# Swapping side chains in a minibinder against a DsrE family protein

The target was a DsrE family protein from Pseudomonadota.

Target sequence: MLGASLPALAQGDAIKVVYHLNEGIEQAARASGNLRNHLGADPNAKIQVVTHGRGIDFLLKDAKNSAGAAFSNDVEELSLRGVEFKVCRNTLQSRKIDPAQIIADGKIAPSGVAEVARLQAKEGYVYLRP

Starting binder sequence: SKRMKKAVIERYQPVHLAMEKKGVSAGDPERILDLFKQAHRAARDPKVSDAEVRKMLREAMKVVDKVLA

Predicted complex (target, then binder):
């Protein structure tokens, strides 16, 4: 016998949100709190975090949050809650950052701003900038 | 594998919601999160088979079942 039945998450009516990060660690810290509050209010939300410029910094392996702990801990928790994290390839190239420096939970998009636009125009994501 | 990474995420999301809804003992959410983080890391490690990840999920679910009982 399986254990206690867990509720299934609803799929078809999910609100899709893209968080646009381009300002650095302080913005990422605010976004982390916003994301936890957002998922608390709407557990079915489909959230992508798209980053470029300095917004990629919290997704680098050595990044620290404001408490001095590895930012990857926050990202891993949010990834387990279904949040997708994307890094702009053009930013990596222009800053000469090896893609291997991105934490494992980060995905690479060809262009951060193009991905923000594509998600809104093609996939029905609403825009939020922390 | 990529498939097992997705499976771990899909398994954890309802568990998180159920713990919040029921109101569980202090410390249980963190303990369970850590078990799922371990399974998630294992799922992306090429040295760890999908079968091993499934076993880790089964063990995590034993804890979940006790906490949510």
């Amino acid at each position: 016998m399986l254990g206690a039945s867990l509720p299934a998450l609803a799929q078809g009516d999910a609100i899709k949100v893209v968080y646009h990060l381009n300002e650095g660690i302080e913005q990422a810290a605010r976004a982390s709190g916003n994301l936890r509050n957002h998922l608390g209010a709407d557990p079915n939300a489909k959230i992508q975090v798209v980053t470029h410029g300095r917004g990629i910094d919290f997704l680098l392996k050595d990044a620290k949050n404001s408490a001095g702990a590895a930012f990857s801990n926050d990202v891993e928790e949010l990834s387990l809650r279904g949040v997708e994290f994307k890094v702009c390839r053009n930013t990596l190239q222009s800053r000469k950052i090896d893609p291997a420096q991105i934490i494992a939970d980060g995905k690479i998009a060809p262009s951060g701003v193009a991905e923000v636009a594509r998600l809104q125009a093609k996939e029905g994501y609403v825009y939020l900038r922390p | 594998s990529k498939r097992m990474k997705k499976a771990v995420i899909e398994r954890y999301q309802p568990v998180h919601l159920a713990m919040e809804k029921k109101g569980v003992s202090a410390g249980d959410p963190e303990r369970i999160l850590d078990l799922f983080k371990q399974a998630h890391r294992a799922a992306r490690d090429p040295k760890v088979s999908d079968a091993e990840v499934r076993k880790m999920l089964r063990e995590a679910m034993k804890v979940v079942d006790k906490v949510l009982a």

Nothing here was measured at the bench: all structures and outcomes are computed predictions.

Trial 1. With the starting binder as the template, Lys5Tyr/Phe36Val/Arg44Ile ranked far worse. Binder Phe36 had rested against target Leu80 and binder Arg44 against target Ala104, which Lys5 only grazed. The variant could not be placed on the target with confidence, so there were no new contacts to read, and the loss could not be traced to any one swap.

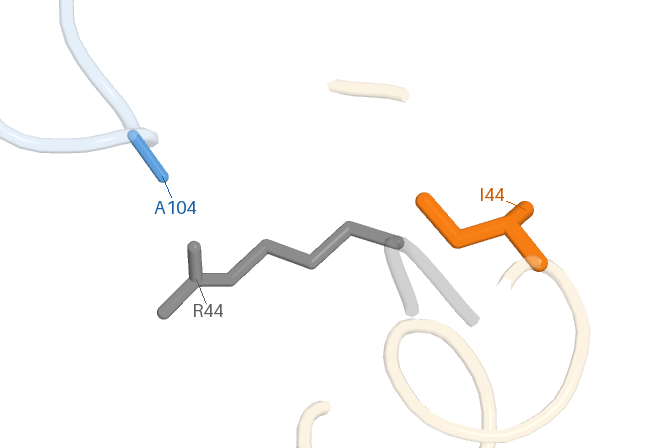
Arg44Ile beside target Ala104, with the variant laid onto the template's pose, the old side chain in gray, the new one in orange and the target in blue. Only one of the repeated predictions is pictured each time, with dashes for its possible hydrogen bonds; only those that persist from model to model count as bonds in the text.

Trial 2. Ile9Ser/Gln13Thr ranked about level with the template and was not kept. At binder position 9, on helix 1, nonpolar packing against target Leu80 gave way to hydrogen bonds with the backbone of target Leu80 and Gly82. Thr13 lost the contact that glutamine had made with target Arg81. Gains and losses may have cancelled, or neither may have mattered much.

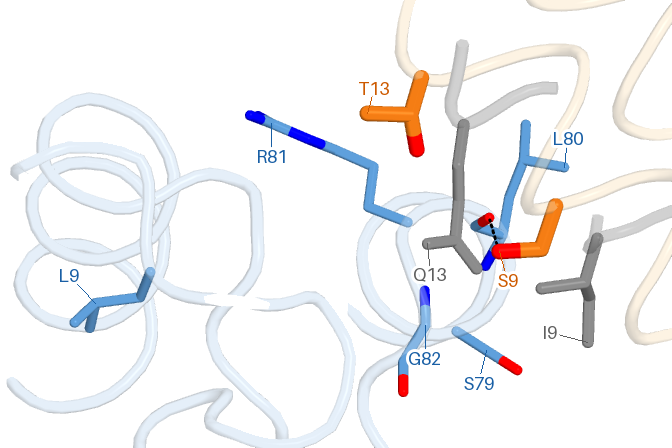
Ile9Ser/Gln13Thr with target Ser79, Leu80, Arg81 and Gly82.

Trial 3. Lys37Ile ranked lower and was dropped. From binder helix 2, the lysine had lain across target Glu76, Glu77 and Leu80, whereas isoleucine met Glu77 and Arg81 in a different binding pose. A long, positively charged side chain probably suited the two glutamates better than a branched, nonpolar one.

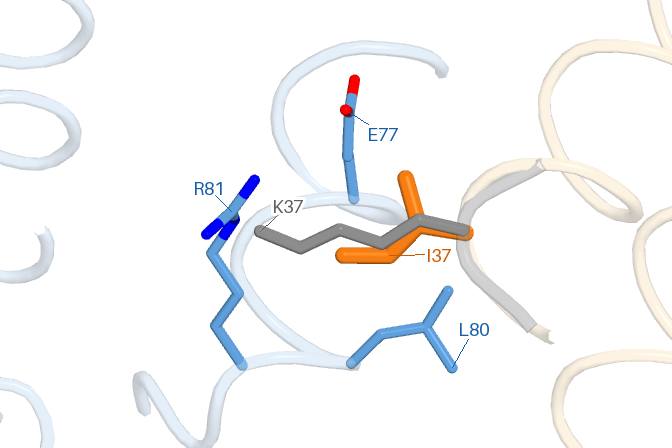
Lys37Ile with target Glu77, Leu80 and Arg81, the old binder laid onto the new pose.

Trial 4. Arg54Gln ranked higher and became the template. Position 54 lay on binder helix 3, where neither arginine nor glutamine touched the target consistently. The swap removed a positive charge, but the contacts did not explain the gain.

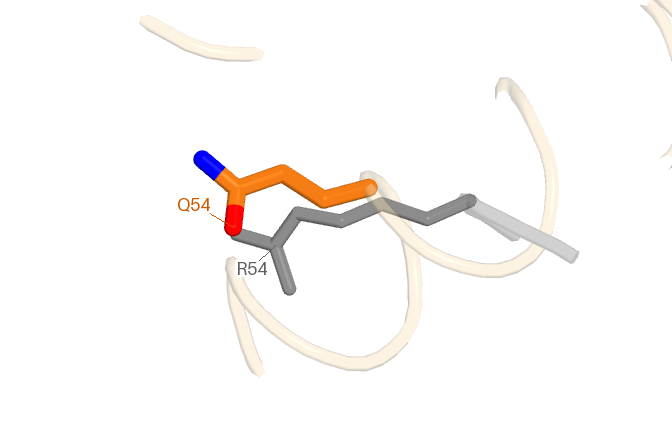
Arg54Gln, with no target residue near enough to draw.

Trial 5. With Ile9Arg/His40Arg the modelled interface improved, and both swaps were carried forward. The old binder residues had both leaned on target Leu80, and the arginines kept that packing while adding polar contacts. Arg9 hydrogen-bonded to target Ser79 and to the backbone of Ser79 and Val83, and also touched Gly82. Arg40 formed a hydrogen bond with target Ser79 and a salt bridge with Asp105. Arginine can pack with its hydrocarbon stem and bond with its charged tip, which plausibly helped, though this trial could not separate the two swaps.

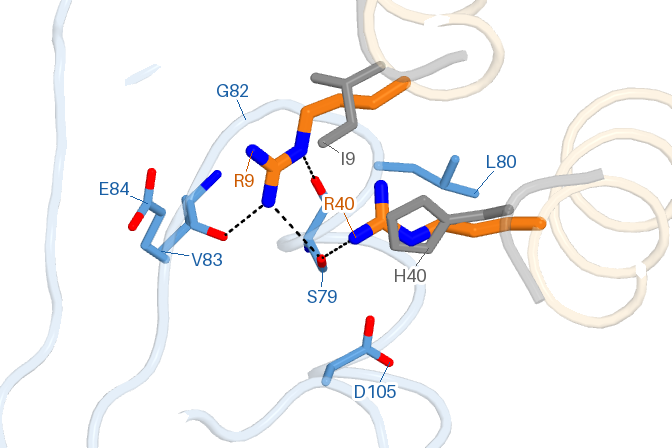
Ile9Arg/His40Arg with target Ser79, Leu80, Gly82, Val83, Glu84 and Asp105.

Trial 6. Arg58Glu left the ranking essentially unchanged, and the template stayed. Neither residue made a lasting target contact from this site on binder helix 3, which may be why even a charge reversal was tolerated.

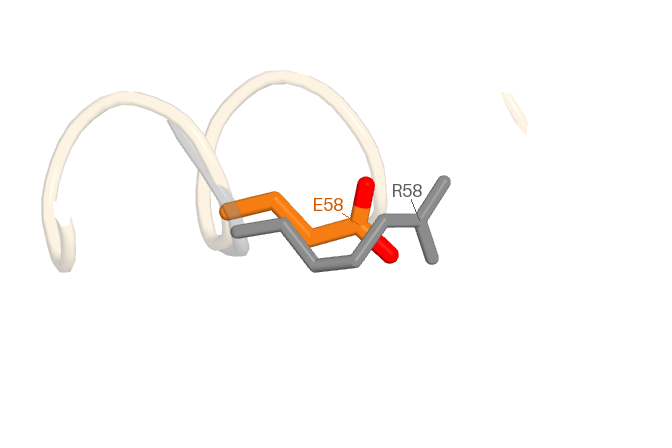
Arg58Glu, with no target residue in drawing range.

Trial 7. Arg11Gln/Val24Ala/Lys55Arg ranked much like the template and was not adopted. The swaps fell on binder helix 1, a loop and helix 3, respectively. None of these positions engaged the target steadily before or after, consistent with the flat result.

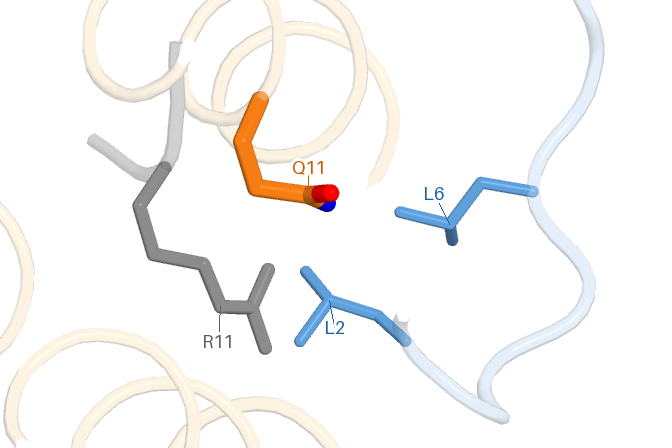
Arg11Gln with target Leu2 and Leu6.

Trial 8. Lys37Gln made the modelled interface deteriorate sharply. In the template, binder Lys37 had donated a hydrogen bond to the backbone of target Asn73 while lying along Glu76, Glu77 and Leu80. Glutamine lost that bond and only brushed the other three residues. Being polar was evidently not enough: this acidic stretch of target helix seemed to need lysine's reach, its charge or both.

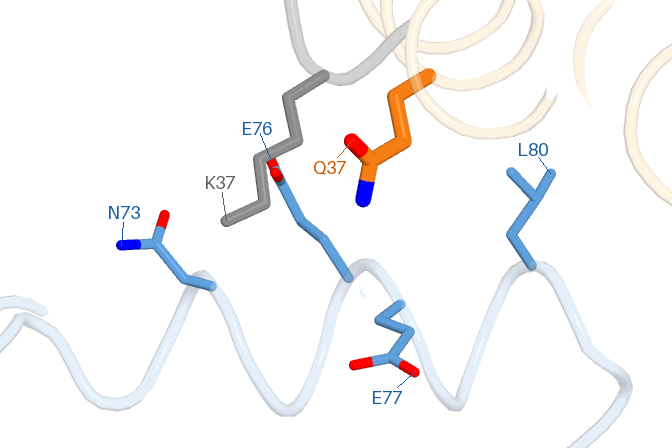
Lys37Gln with target Asn73, Glu76, Glu77 and Leu80.

Trial 9. Tyr12Glu/His16Phe/Lys37Gln ranked far lower, and no reliable pose emerged. Binder Tyr12 had covered target Leu80, and binder His16 had both packed against and hydrogen-bonded to target Arg81. Glutamate is a poor partner for leucine, and a phenylalanine ring cannot replace histidine's hydrogen bond. However, Lys37Gln had been very costly alone, so the share of the other two swaps remained unknown.

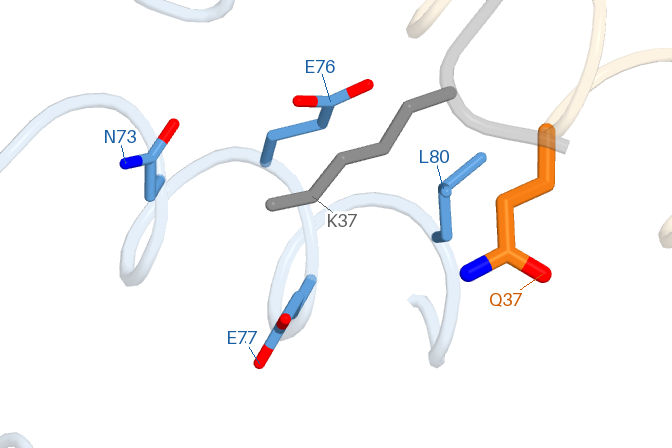
The Lys37Gln swap of this variant, with target Asn73, Glu76, Glu77 and Leu80.

Trial 10. Leu17Lys/Leu33Met/Phe36Ile ranked much worse. Three nonpolar contacts were altered together: binder Leu17 on target Pro43, binder Leu33 on target Glu77, and binder Phe36 on target Leu80. Disrupted packing was a reasonable explanation, but the variant's placement was too uncertain to show it. As in trial 1, the changes included losing the aromatic ring at position 36.

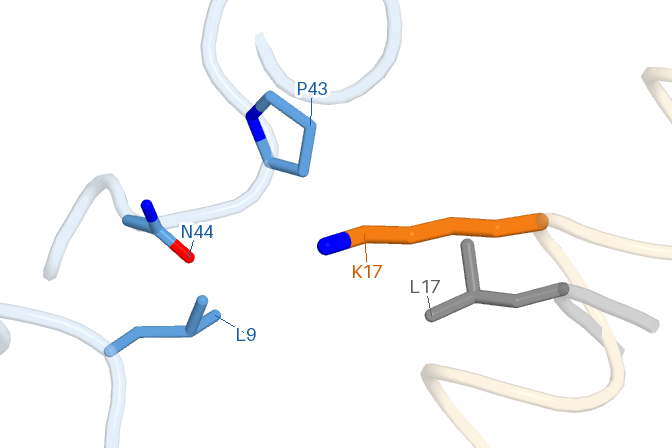
Leu17Lys with target Leu9, Pro43 and Asn44.

Trial 11. Lys47Gly/Arg58Glu made no appreciable difference and was set aside. Binder position 47, in a loop, and position 58, on helix 3, had no stable target contact in either form. Making the binder less positive was therefore not a general route to the gain seen in trial 4.

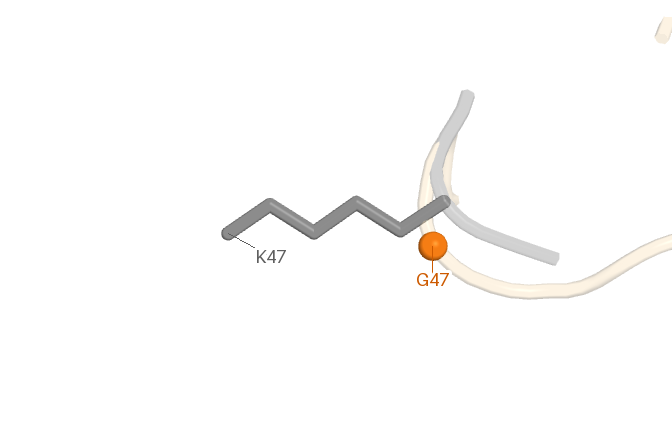
Lys47Gly, with no target residue close enough to show.

Trial 12. Val24Ala/Pro29Lys/Ile32Val ranked better, and all three swaps joined the template. Neither binder loop position 24 nor helix 2 positions 29 and 32 held a steady target contact before or after, so any benefit was presumably indirect. Replacing a proline might have altered the early part of helix 2, but that swap was not tested alone. Val24Ala had also appeared in the neutral trial 7.

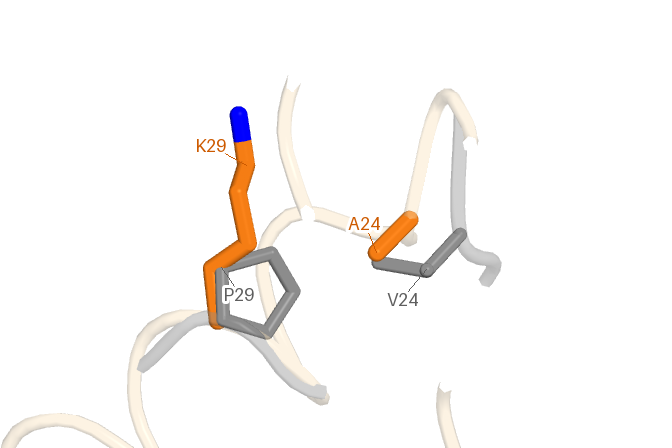
Val24Ala and Pro29Lys, with no target residue near enough to draw.

Trial 13. Arg40Ala ranked about the same, and the template kept its arginine. Binder Arg40 had hydrogen-bonded to target Ser79, packed against Leu80 and paired with Asp105, while alanine retained only a faint touch on Leu80. Attractive contacts can contribute little, perhaps because water competes for exposed polar groups. The result hinted that Ile9Arg had been the more useful half of trial 5.

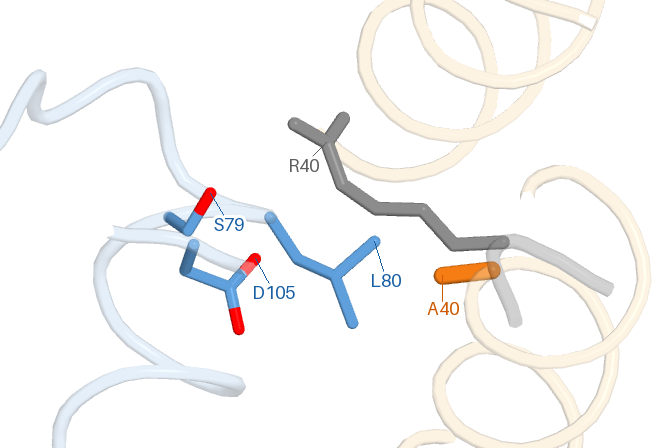
Arg40Ala with target Ser79, Leu80 and Asp105.

Trial 14. Lys37Ile, now made in the updated template, ranked far lower. Isoleucine still touched target Glu77 but lost Glu76 and the hydrogen bond to the Asn73 backbone. The disturbance spread: binder Tyr12 and Gln13 came off target Arg81, and binder Arg40 off target Leu80. A new hydrogen bond from binder Arg41 to target Asn73 did not make up the loss. Lys37 may thus have helped to position both interface helices.

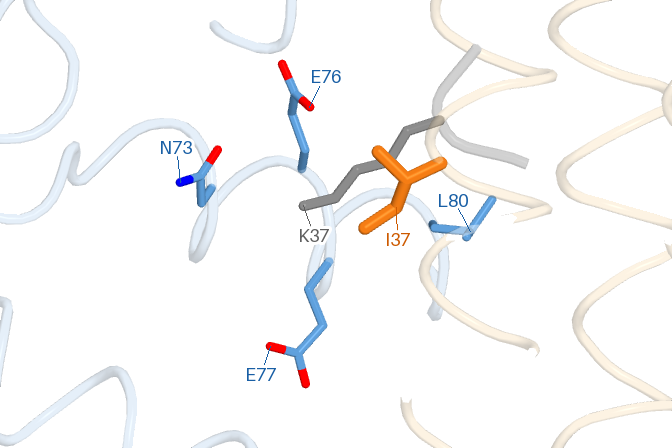
Lys37Ile with target Asn73, Glu76, Glu77 and Leu80.

Trial 15. With His16Met/Leu17Arg/Lys37Leu, the modelled interface deteriorated greatly. Binder Met16 lost histidine's hold on target Arg81, and Arg17 traded packing against target Pro43 for a glancing contact with Asn44. Binder Leu37 lay against target Glu76, Glu77 and Leu80 but offered neither a charge nor the bond to Asn73. This fitted the other results at position 37, although the helix 1 swaps could also have contributed.

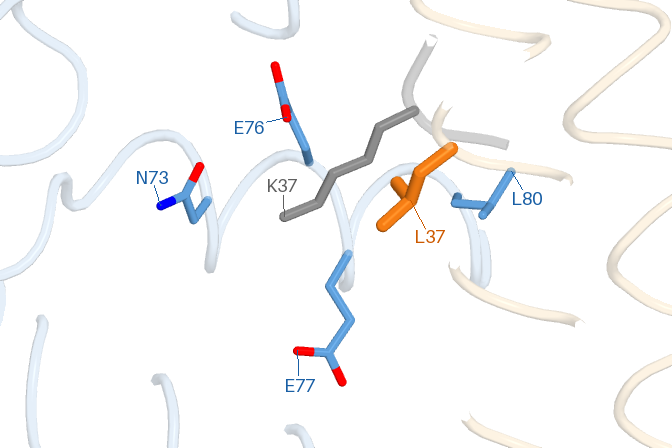
Lys37Leu with target Asn73, Glu76, Glu77 and Leu80.

Trial 16. Arg9Ile/Phe36Ile/Arg41Phe ranked far worse and gave no trustworthy pose. Nonpolar replacements could supply neither binder Arg9's hydrogen bond to the backbone of target Ser79 nor binder Arg41's salt bridge with target Glu76. Binder Phe36 only skimmed target Leu80 in this template, so any cost of replacing it may have arisen within the binder's own fold.

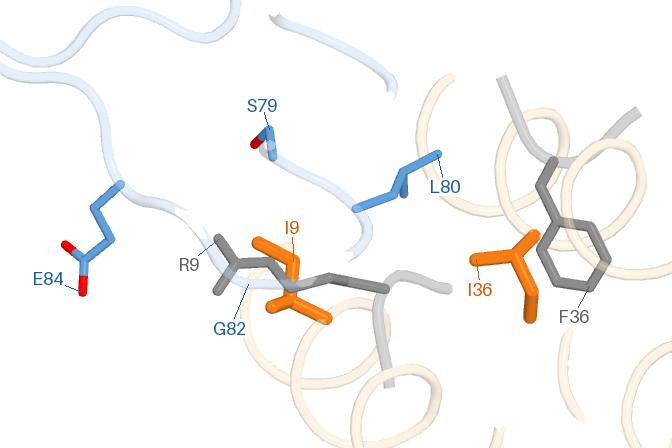
Arg9Ile and Phe36Ile with target Ser79, Leu80, Gly82 and Glu84.

Trial 17. Arg9Val ranked lower. Valine preserved the packing against target Leu80 but lost Gly82 and the bond to the Ser79 backbone. Binder Arg40 also lost its bond to target Ser79, although binder Gln13 gained one to the backbone of target Arg81. Arginine was thus preferred even beside the like charge of target Lys107. Because serine had also bonded to the backbone in trial 2 without a net gain, the advantage probably lay in combining packing with hydrogen bonding.

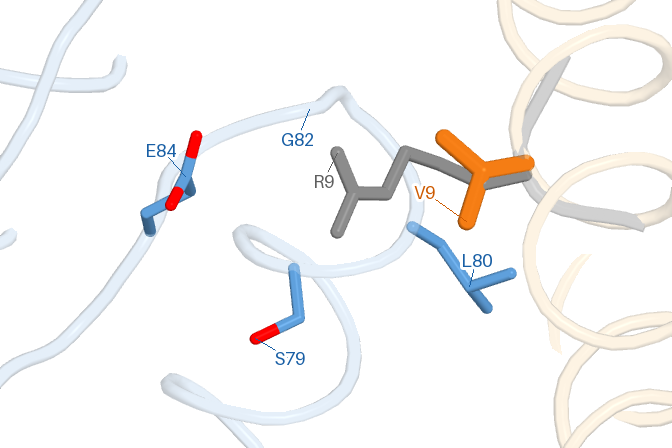
Arg9Val with target Ser79, Leu80, Gly82 and Glu84.

Trial 18. Arg9His/Phe36Val ranked much lower, leaving the binder's placement unresolved. The shorter histidine may have been unable to reproduce binder Arg9's contacts with target Ser79, Leu80 and Gly82, while valine removed much of the bulk at position 36. Every variant lacking Phe36 lost a dependable pose, but each carried other swaps too.

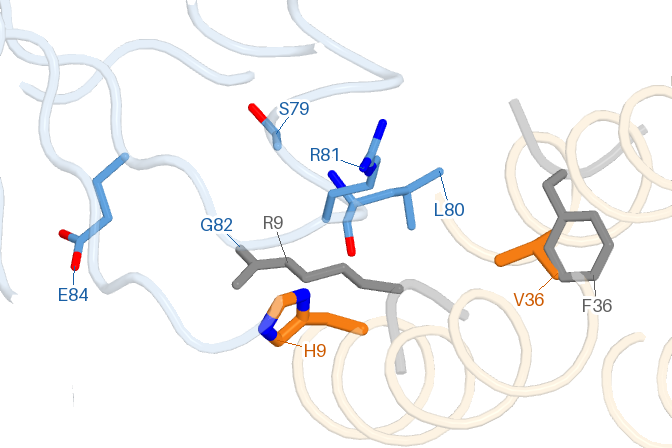
Arg9His/Phe36Val with target Ser79, Leu80, Arg81, Gly82 and Glu84.

The best design was the template from trial 12, carrying Ile9Arg/Val24Ala/Pro29Lys/Ile32Val/His40Arg/Arg54Gln. It ranked far better than the starting binder, and its interface was predicted with confidence.

Final binder sequence: SKRMKKAVRERYQPVHLAMEKKGASAGDKERVLDLFKQARRAARDPKVSDAEVQKMLREAMKVVDKVLA

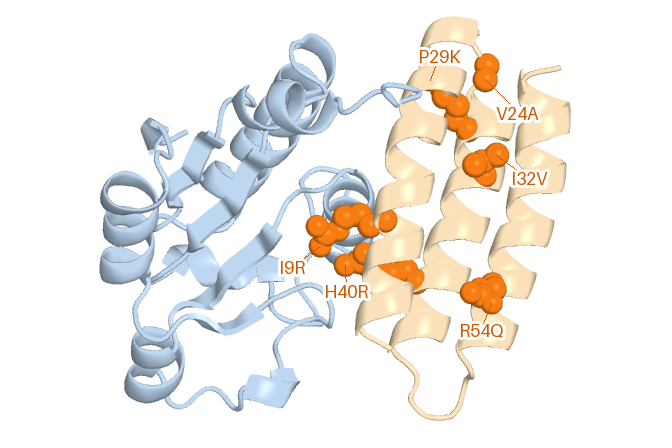
The final complex, with the target in pale blue, the binder in pale orange and side chains that differ from the start as orange spheres.

The predictions favored a binder whose first two helices covered the target helix from Asn73 to Arg81 with side chains able both to pack and to hydrogen-bond. The clearest preferences were lysine at binder position 37, reaching target Asn73 across Glu76 and Glu77, and arginine at position 9, spanning target Ser79, Leu80 and Gly82. Binder Tyr12 and His16 near target Arg81, the nonpolar Leu17 and Leu33, and the salt-bridging Arg41 and Arg44 also lined the interface, though none was tested alone. Position 40 accepted alanine as readily as arginine.

The predictions disfavored neutral replacements for Lys37, a small nonpolar residue at position 9 and, less certainly, loss of the Phe36 ring. Swaps away from the interface were neutral or helpful, making those positions worth exploring while the key contacts stay in place.